Designing a nanobody against a DUF3572 domain-containing protein

The target is a DUF3572 domain-containing protein from Hyphomicrobiales: MKDITRPTSRTAGATKSTPDAETLAVSALSFIASDPVLMPRFLAMSGIEASDIRRAAAEPGFLAGVLNFLLAHEPSLMAFCEATGSDPAQVGRAAQMLPGGDGSFDRST

The starting nanobody, numbered sequentially rather than by an antibody scheme: QVQLVESGGALVQPGGSLRLSCAASGFLVRLWAMRWYRQAPGKEREWVAGMNWDPSDTSYEDSVKGRFTISRDDARNTVYLQMNSLKPEDTAVYYCNVKITSNYWGQGTQVTVSS

Co-folded model of the target and the binder:
């Protein structure tokens, strides 16, 4: 994983006119976390325990899972998009761009 | 709580077919990448197939390409592995896997291909 310690492309996703997939996913997490109905639903559907949220947020696949949660439920997706000025296609593309969703090799431990 | 339960393993003849199922509970399979692994006696567990949260994004280990197909039924919260043209070297315990915060595994289902 050479160059992973050099976030050369990370600056492009931080504050640009086209939101970085990570930035959009963090916005989605904030949206879910501020909603007393969505937060419990997110935990139930994702399999993440409330006590694990901080550790989960550090996992490569967590942010993709956050967006996938919204994509799985159209009313929540539309509410998020309305609140943030984004659109469903942006959310879908962001979910595909985020790491951790690959079904290929993974260590079993 | 996250649970995975594999089923469908059996004894089959070479050239036969078998479909494995992985019933999931405690999470929605459509949110995460889902994987199949296998472990033959005396060998390391090896990856066989995987499906991204986007079900069109699938991948396979070279020796099973064209013979095995991973699929998913979101309504049943179940992942499948269709295995065709089975060979003796496919004999193994097959495991379903998901990585959320940790890796979760089922108990495995035994597939035996014997003439």
């Amino acid at each position: 994983m050479k160059d992973i310690t050099r976030p050369t492309s990370r600056t492009a996703g931080a504050t640009k006119s086209t939101p970085d997939a990570e930035t959009l996913a963090v916005s989605a997490l904030s949206f879910i976390a501020s909603d007393p109905v969505l937060m419990p639903r997110f935990l139930a559907m994702s399999g993440i325990e409330a006590s694990d949220i901080r550790r989960a947020a550090a996992e490569p696949g967590f942010l993709a899972g956050v967006l996938n949660f919204l994509l799985a439920h159209e009313p929540s997706l539309m509410a998020f998009c309305e609140a943030t000025g984004s659109d469903p296609a942006q959310v879908g593309r962001a979910a595909q761009m985020l790491p951790g969703g690959d079904g290929s090799f993974d260590r079993s431990t | 709580q996250v649970q995975l339960v594999e089923s469908g393993g059996a004894l089959v003849q070479p050239g036969g077919s078998l479909r494995l199922s992985c019933a999931a509970s405690g999470f929605l399979v459509r949110l995460w990448a889902m994987r199949w692994y296998r472990q033959a006696p005396g060998k390391e567990r090896e990856w066989v197939a995987g499906m991204n949260w986007d079900p069109s994004d699938t991948s396979y280990e070279d020796s099973v390409k064209g013979r095995f197909t991973i699929s998913r039924d979101d309504a049943r919260n179940t992942v499948y592995l269709q295995m065709n043209s089975l060979k003796p070297e496919d004999t193994a315990v097959y495991y379903c896997n998901v990585k959320i915060t940790s890796n979760y595994w089922g108990q495995g289902t035994q597939v035996t291909v014997s003439s």

All structures and binding outcomes here are computer predictions, not measurements.

Does the Leu31Glu variant lose affinity for the target? In the starting design, our first reference, the binder's Leu31 in CDR1 lies against the target's Met45, Ser46 and Asn68. Yes, predicted affinity falls sharply. No reliable binding position emerges, probably because a charge is costly to bury there.

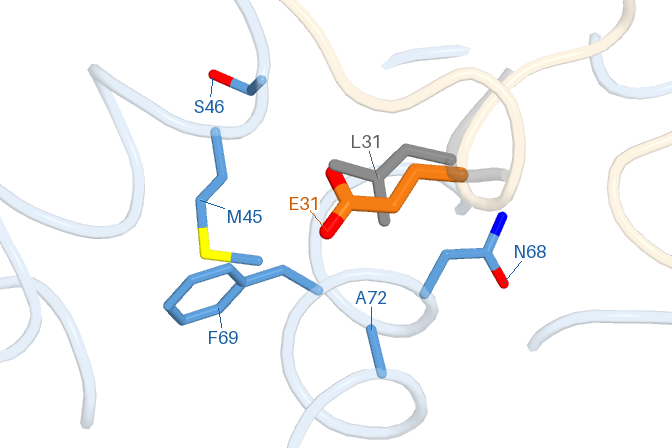
Leu31Glu overlaid on the reference pose near Met45, Ser46 and Asn68, with the old side chain gray, the new one orange and target residues blue. Only one of the repeated predictions is pictured each time, with dashes for its possible hydrogen bonds; the text goes by what most predictions agree on, which may be fewer bonds.

Could Arg30Leu give the binder a tighter hold? This CDR1 arginine only grazes the target's Ala72. No, the predicted hold stays similar. Leucine makes equally little contact, and we keep the reference.

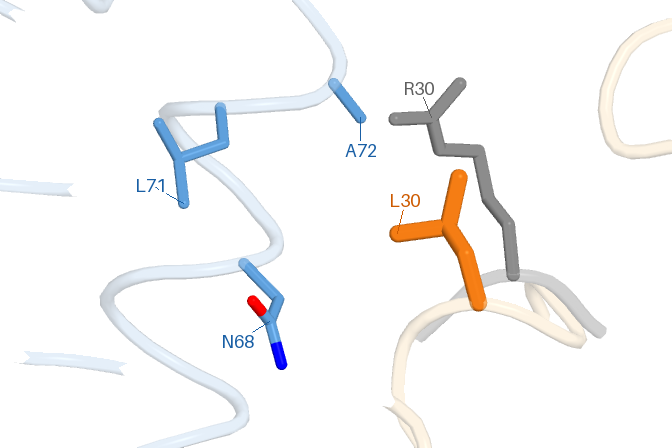
Arg30Leu beside the target's Asn68, Leu71 and Ala72.

Would you expect Leu31Thr, again at the leucine against the target's Met45, Ser46 and Asn68, to destabilise the complex? Yes, it is predicted to be greatly destabilised, with no convincing pose. Threonine is uncharged, but perhaps too short and polar to replace leucine's packing.

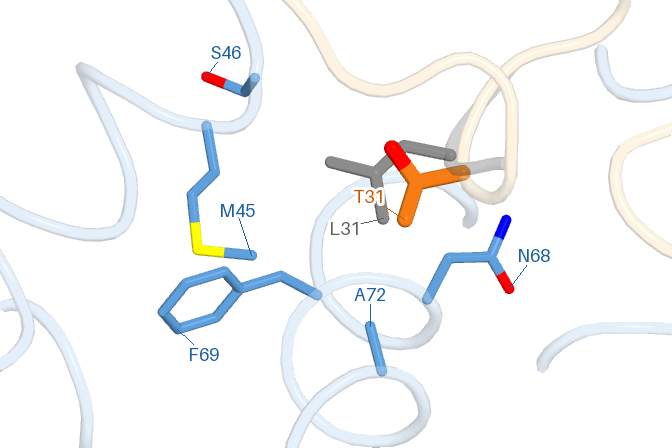
Leu31Thr overlaid on the reference pose near the target's Met45, Ser46 and Asn68.

Do Leu28Val and Asp54Ala make this a weaker binder? Leu28 in CDR1 touches the target's Met45 and shares a backbone hydrogen bond with it, while Asp54 in CDR2 hydrogen-bonds to the target's Gln96. No, a stronger one is predicted, and it becomes the reference. Valine keeps both Met45 interactions, and alanine has no lasting contact. The Gln96 bond seems dispensable, but the contacts do not explain the gain.

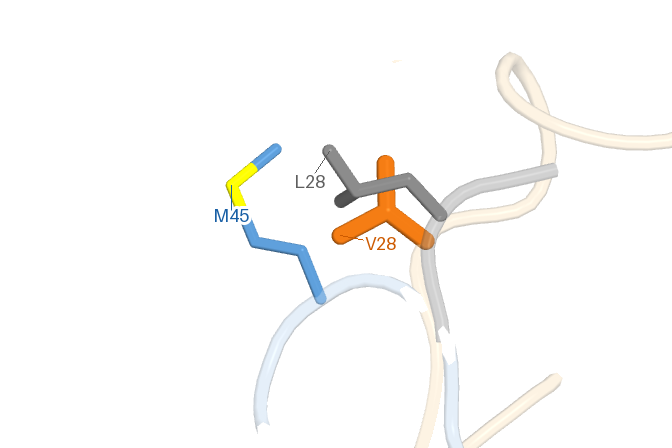
Leu28Val beside the target's Met45.

Does affinity drop with Phe27Tyr in CDR1 and Ser59Phe in CDR2? Phe27 skims the target from Ala44 to Gly47, and Ser59 brushes its Phe105. Yes, predicted affinity drops. Tyr27 now rests on the target's Ser46, and Phe59 on its Gly103 and Ser104, so added contact alone is no guide.

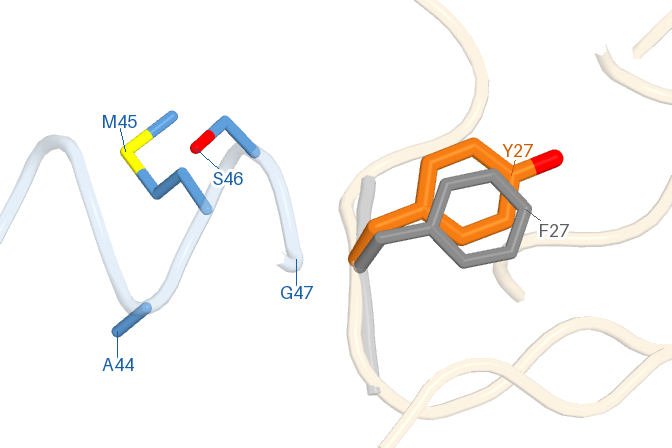
Phe27Tyr beside the target's Ala44 to Gly47.

Could Phe27Ser with Thr101Glu tighten the hold? Phe27 has only that glancing contact, while Thr101 in CDR3 sits on the target's Ile48 and Ala56. No, the modelled hold is looser. The binder shifts, with Ser27 hydrogen-bonding to the target's Glu59 and Glu101 meeting its Pro60. Losing the hydrogen bonds from Val28 and Trp32 to the target's backbone may outweigh these gains.

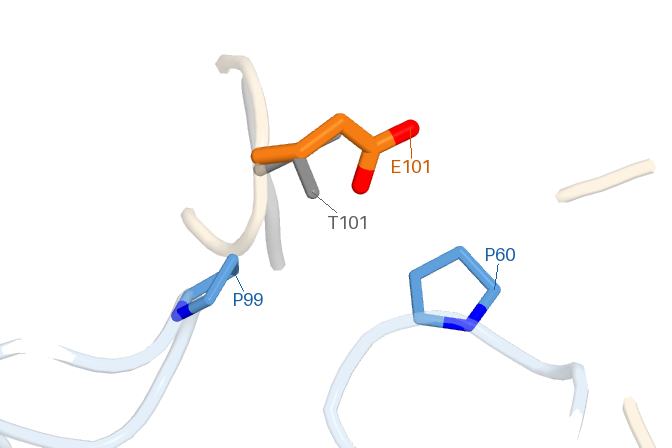
Thr101Glu near the target's Pro60 and Pro99, with the old binder overlaid on the new pose.

Would Arg30Tyr and Trp53Ile destabilise the complex? Arg30 hardly reaches the target's Ala72, and Trp53 in CDR2 leans on its Asn68 and Leu71. No, the complex is predicted to be stabilised, and both replacements enter the reference. Tyr30 settles onto Ala72. Ile53 fits against the target's Gly61, Ala64, Asn68 and Gly100, forming a backbone hydrogen bond with Gly100, and the binder's Arg35 gains one to the target's Asp102 backbone. The smaller isoleucine may let CDR2 approach more closely, though this trial cannot divide the credit.

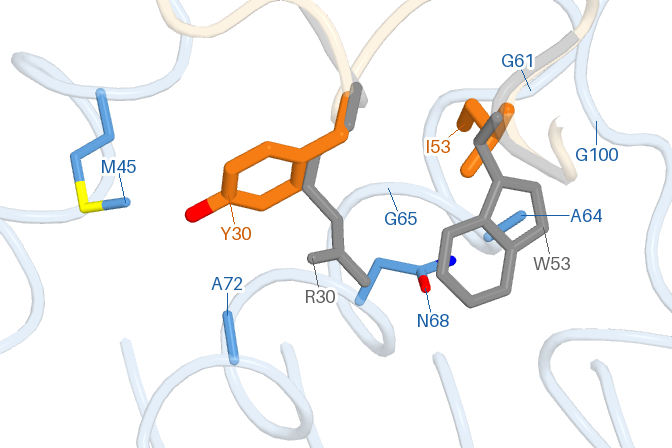
Trp53Ile and Arg30Tyr near the target's Gly61, Ala64, Asn68, Ala72 and Gly100, with the old binder overlaid on the new pose.

Does Gly50His weaken the binder? This CDR2 glycine scarcely meets the target's Gly103. Yes, predicted binding is much weaker. Histidine presses on the target's Asp102 and Phe105, while the binder's Arg35 and Trp47 lose their hydrogen bonds to that loop. Glycine probably leaves room the loop needs.

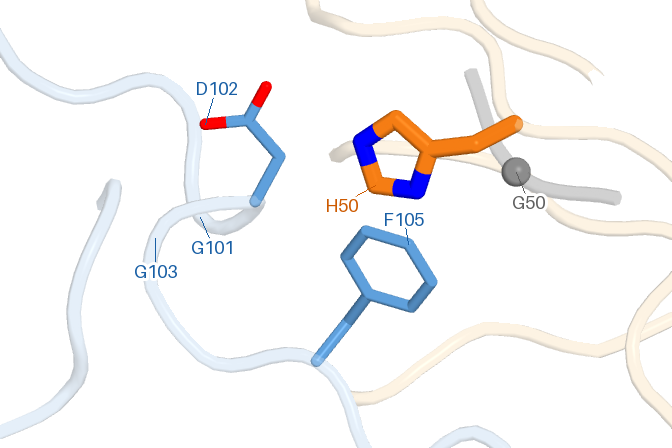
Gly50His beside the target's Gly101, Asp102, Gly103 and Phe105.

Is affinity lost with Leu31Arg? Leu31 is now surrounded by the target's Met45, Ser46, Gly65, Asn68 and Phe69. Yes, the predicted loss is large, and no dependable pose is found. This largely nonpolar pocket seems to reject either charge.

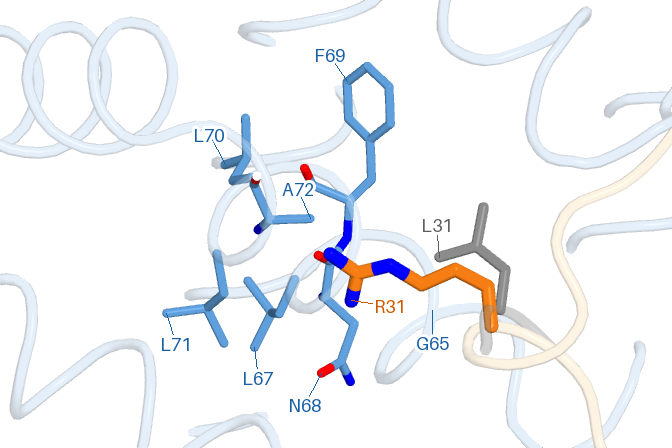
Leu31Arg overlaid on the reference pose near the target's Gly65, Asn68 and Phe69.

Could Trp32Ser give a firmer grip? This CDR1 tryptophan covers the target's Ile48 and hydrogen-bonds to its Ser46 backbone. No, the predicted grip is far looser. The model cannot place the binder with confidence, plausibly because serine has neither the ring's nonpolar surface nor its reach.

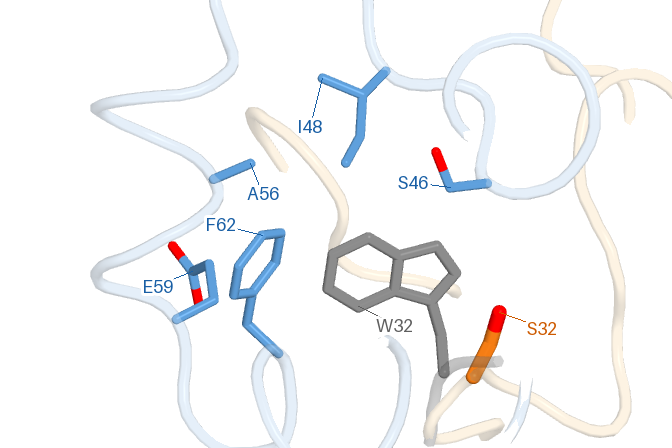
Trp32Ser overlaid on the reference pose near the target's Ser46, Ile48 and Phe62.

Would you expect Ile100Pro and Thr101Arg in CDR3 to destabilise the complex? Ile100 contacts the target's Gly47 and Ile48, and Thr101 its Asp52, Arg55 and Ala56. Yes, the model predicts severe destabilisation. Pro100 meets the target's Glu59 and Phe62, while Arg101 hydrogen-bonds to the Gly47 backbone but lies near the positive Arg55. Repulsion or a stiffened loop could be responsible, and the hydrogen bonds from the binder's Arg35 and Trp47 also disappear.

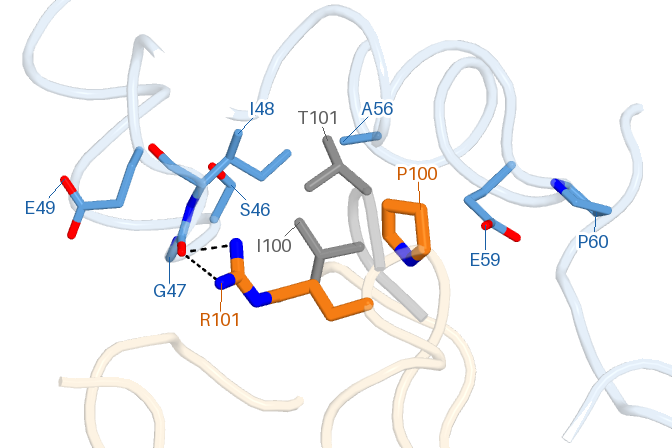
Thr101Arg and Ile100Pro near the target's Gly47, Ile48 and Glu59, with the old binder overlaid on the new pose.

Do Ala33Ile and Thr101Leu make a weaker binder? Ala33 in CDR1 touches the target's Gly101, and Thr101 its Asp52, Arg55 and Ala56. Yes, a weaker one is predicted. Ile33 reaches the target's Gly100 and Phe105, and Leu101 adds its Ile48 and Glu59, but the binder moves and Trp32 leaves Ile48. Either side chain may be too bulky.

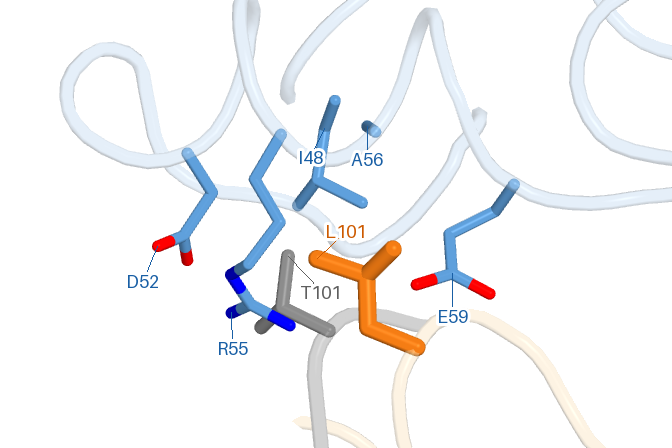
Thr101Leu among the target's Ile48, Asp52, Arg55, Ala56 and Glu59.

Does the Leu31Met variant lose affinity? Leu31 still occupies the pocket of the target's Met45, Ser46, Gly65, Asn68 and Phe69. No, it gains predicted affinity and becomes the reference. Methionine reaches the target's Phe42, while neighbouring Tyr30 takes up packing and a backbone hydrogen bond with Asn68. A long, flexible, nonpolar chain seems to offer the depth and chemistry that glutamate, threonine and arginine cannot combine.

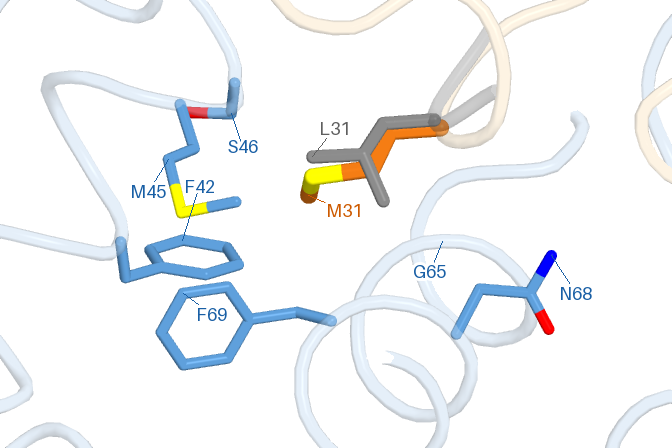
Leu31Met among the target's Phe42, Met45, Ser46, Gly65, Asn68 and Phe69.

Could Val28Leu tighten the hold? Val28 rests on the target's Met45, with a hydrogen bond between their backbones. No, the predicted hold loosens. Leucine keeps the same contacts, so they offer no explanation, but the result suggests valine contributed when it arrived with Ala54.

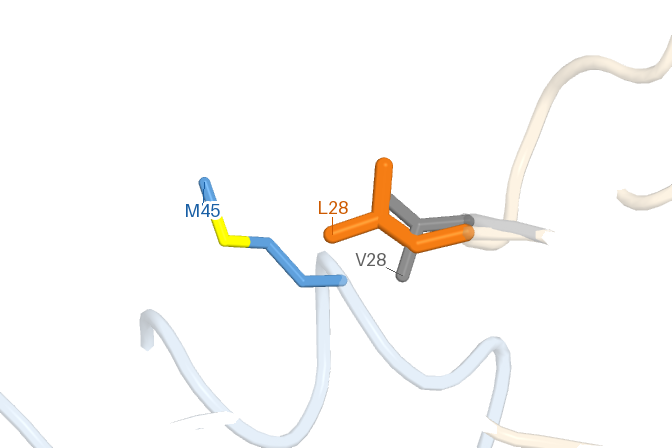
Val28Leu beside the target's Met45.

Would Tyr30Gln destabilise the complex? Tyr30 lies across the target's Asn68 and Ala72, its backbone hydrogen-bonded to Asn68. Yes, the predicted complex is far less stable. Glutamine only brushes Ala72 and loses Asn68, suggesting that the broad aromatic ring matters.

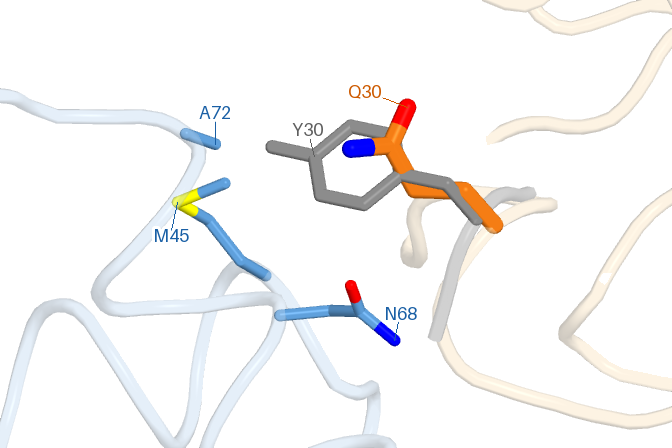
Tyr30Gln near the target's Met45, Asn68 and Ala72.

Do Tyr30Arg and Thr101Ser weaken binding? Tyr30 covers the target's Asn68 and Ala72, and Thr101 its Asp52, Arg55 and Ala56. Yes, predicted binding is much weaker. Arginine makes only slight contact with Ala72, and serine hydrogen-bonds to Asp52 but gives up Arg55 and Ala56. Lost packing at either site could explain it.

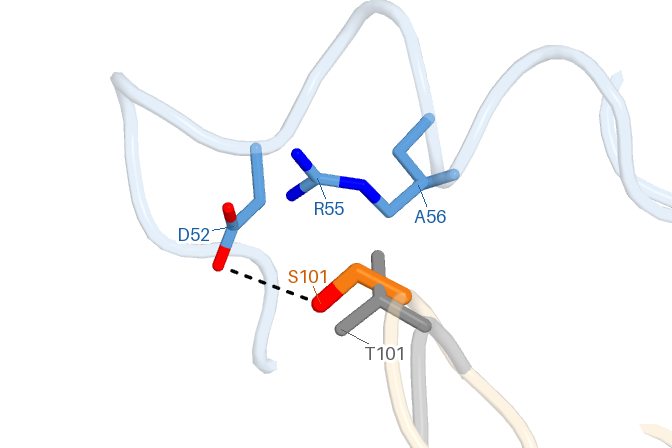
Thr101Ser beside the target's Asp52, Arg55 and Ala56.

Does affinity suffer with Tyr30Asp and Ser59Gly? Tyr30 holds the target's Asn68 and Ala72, whereas Ser59 just skirts its Gly103 and Ser104. Yes, predicted affinity falls steeply. Asp30 hardly meets Ala72, Gly59 grazes the target's Phe105, and the binder's Arg35 and Trp47 lose their hydrogen bonds. The missing ring is a likely cause, though glycine may contribute.

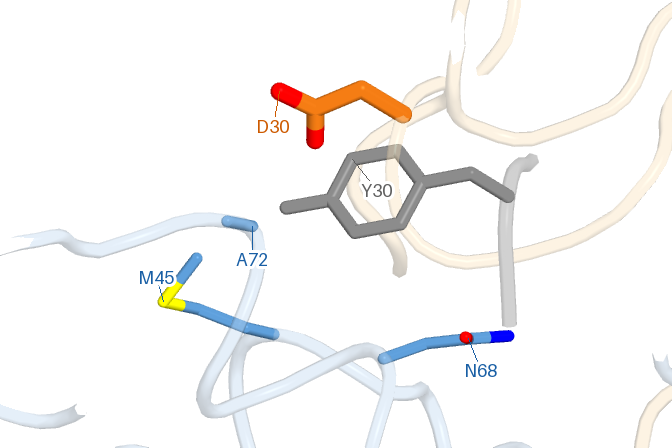
Tyr30Asp near the target's Met45, Asn68 and Ala72.

Could Arg35Ile and Ser59Asn give a tighter hold? Arg35 in CDR1 hydrogen-bonds to the target's Asp102 backbone and touches its Gly103, while Ser59 lightly contacts Gly103 and Ser104. No, the modelled hold is far looser. Both new residues lie against the target's Phe105, but isoleucine cannot supply arginine's hydrogen bond, and the binder's Trp47 loses its own. That probably unseats the target's loop.

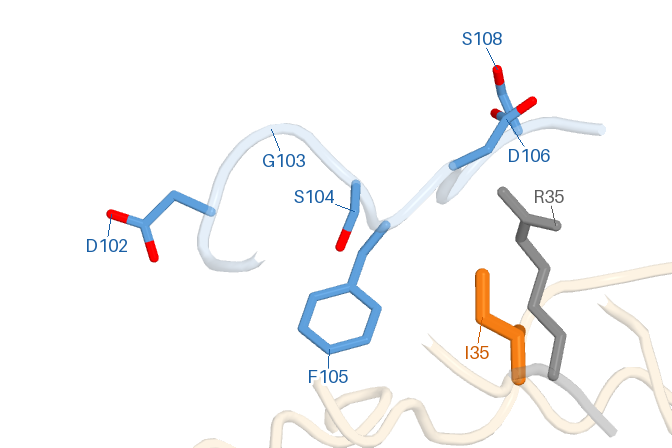
Arg35Ile beside the target's Asp102, Gly103 and Phe105.

The best design overall carries Leu28Val, Arg30Tyr, Leu31Met, Trp53Ile and Asp54Ala. It has a confidently modelled interface and is predicted to bind far better than the start.

Its sequence is: QVQLVESGGALVQPGGSLRLSCAASGFVVYMWAMRWYRQAPGKEREWVAGMNIAPSDTSYEDSVKGRFTISRDDARNTVYLQMNSLKPEDTAVYYCNVKITSNYWGQGTQVTVSS

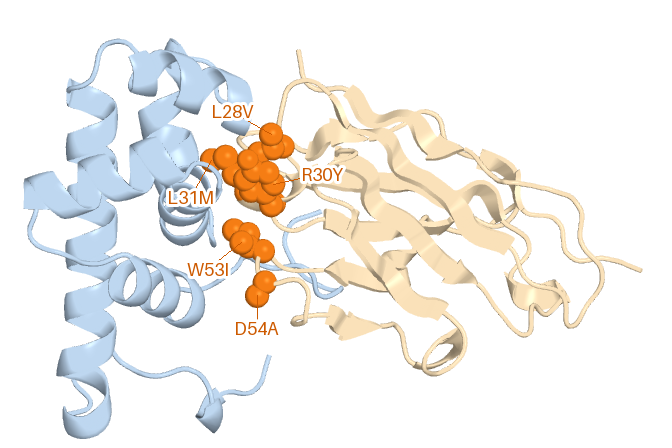
The whole final complex, with the target pale blue, the binder pale orange and side chains that differ from the start as orange spheres.

So what does this target want? The predictions favor a CDR1 fitted to its helices: valine at 28 against Met45, tyrosine at 30 across Asn68 and Ala72, a long nonpolar methionine at 31 reaching Phe42 and Phe69, and tryptophan at 32 by Ser46 and Ile48. They also favor designs that hold the backbone of the target's Gly100 to Gly103 loop through the binder's Arg35, Trp47, Asn52 and Ile53, with glycine at 50 leaving room. In CDR3, Ile100 and a compact Thr101 fare best, although their alternatives were tested only in pairs.

The predictions argue against charged or short polar side chains at 31, removing the rings at 30 and 32, adding bulk at 50, and buying new contacts at the cost of existing hydrogen bonds to the target's backbone.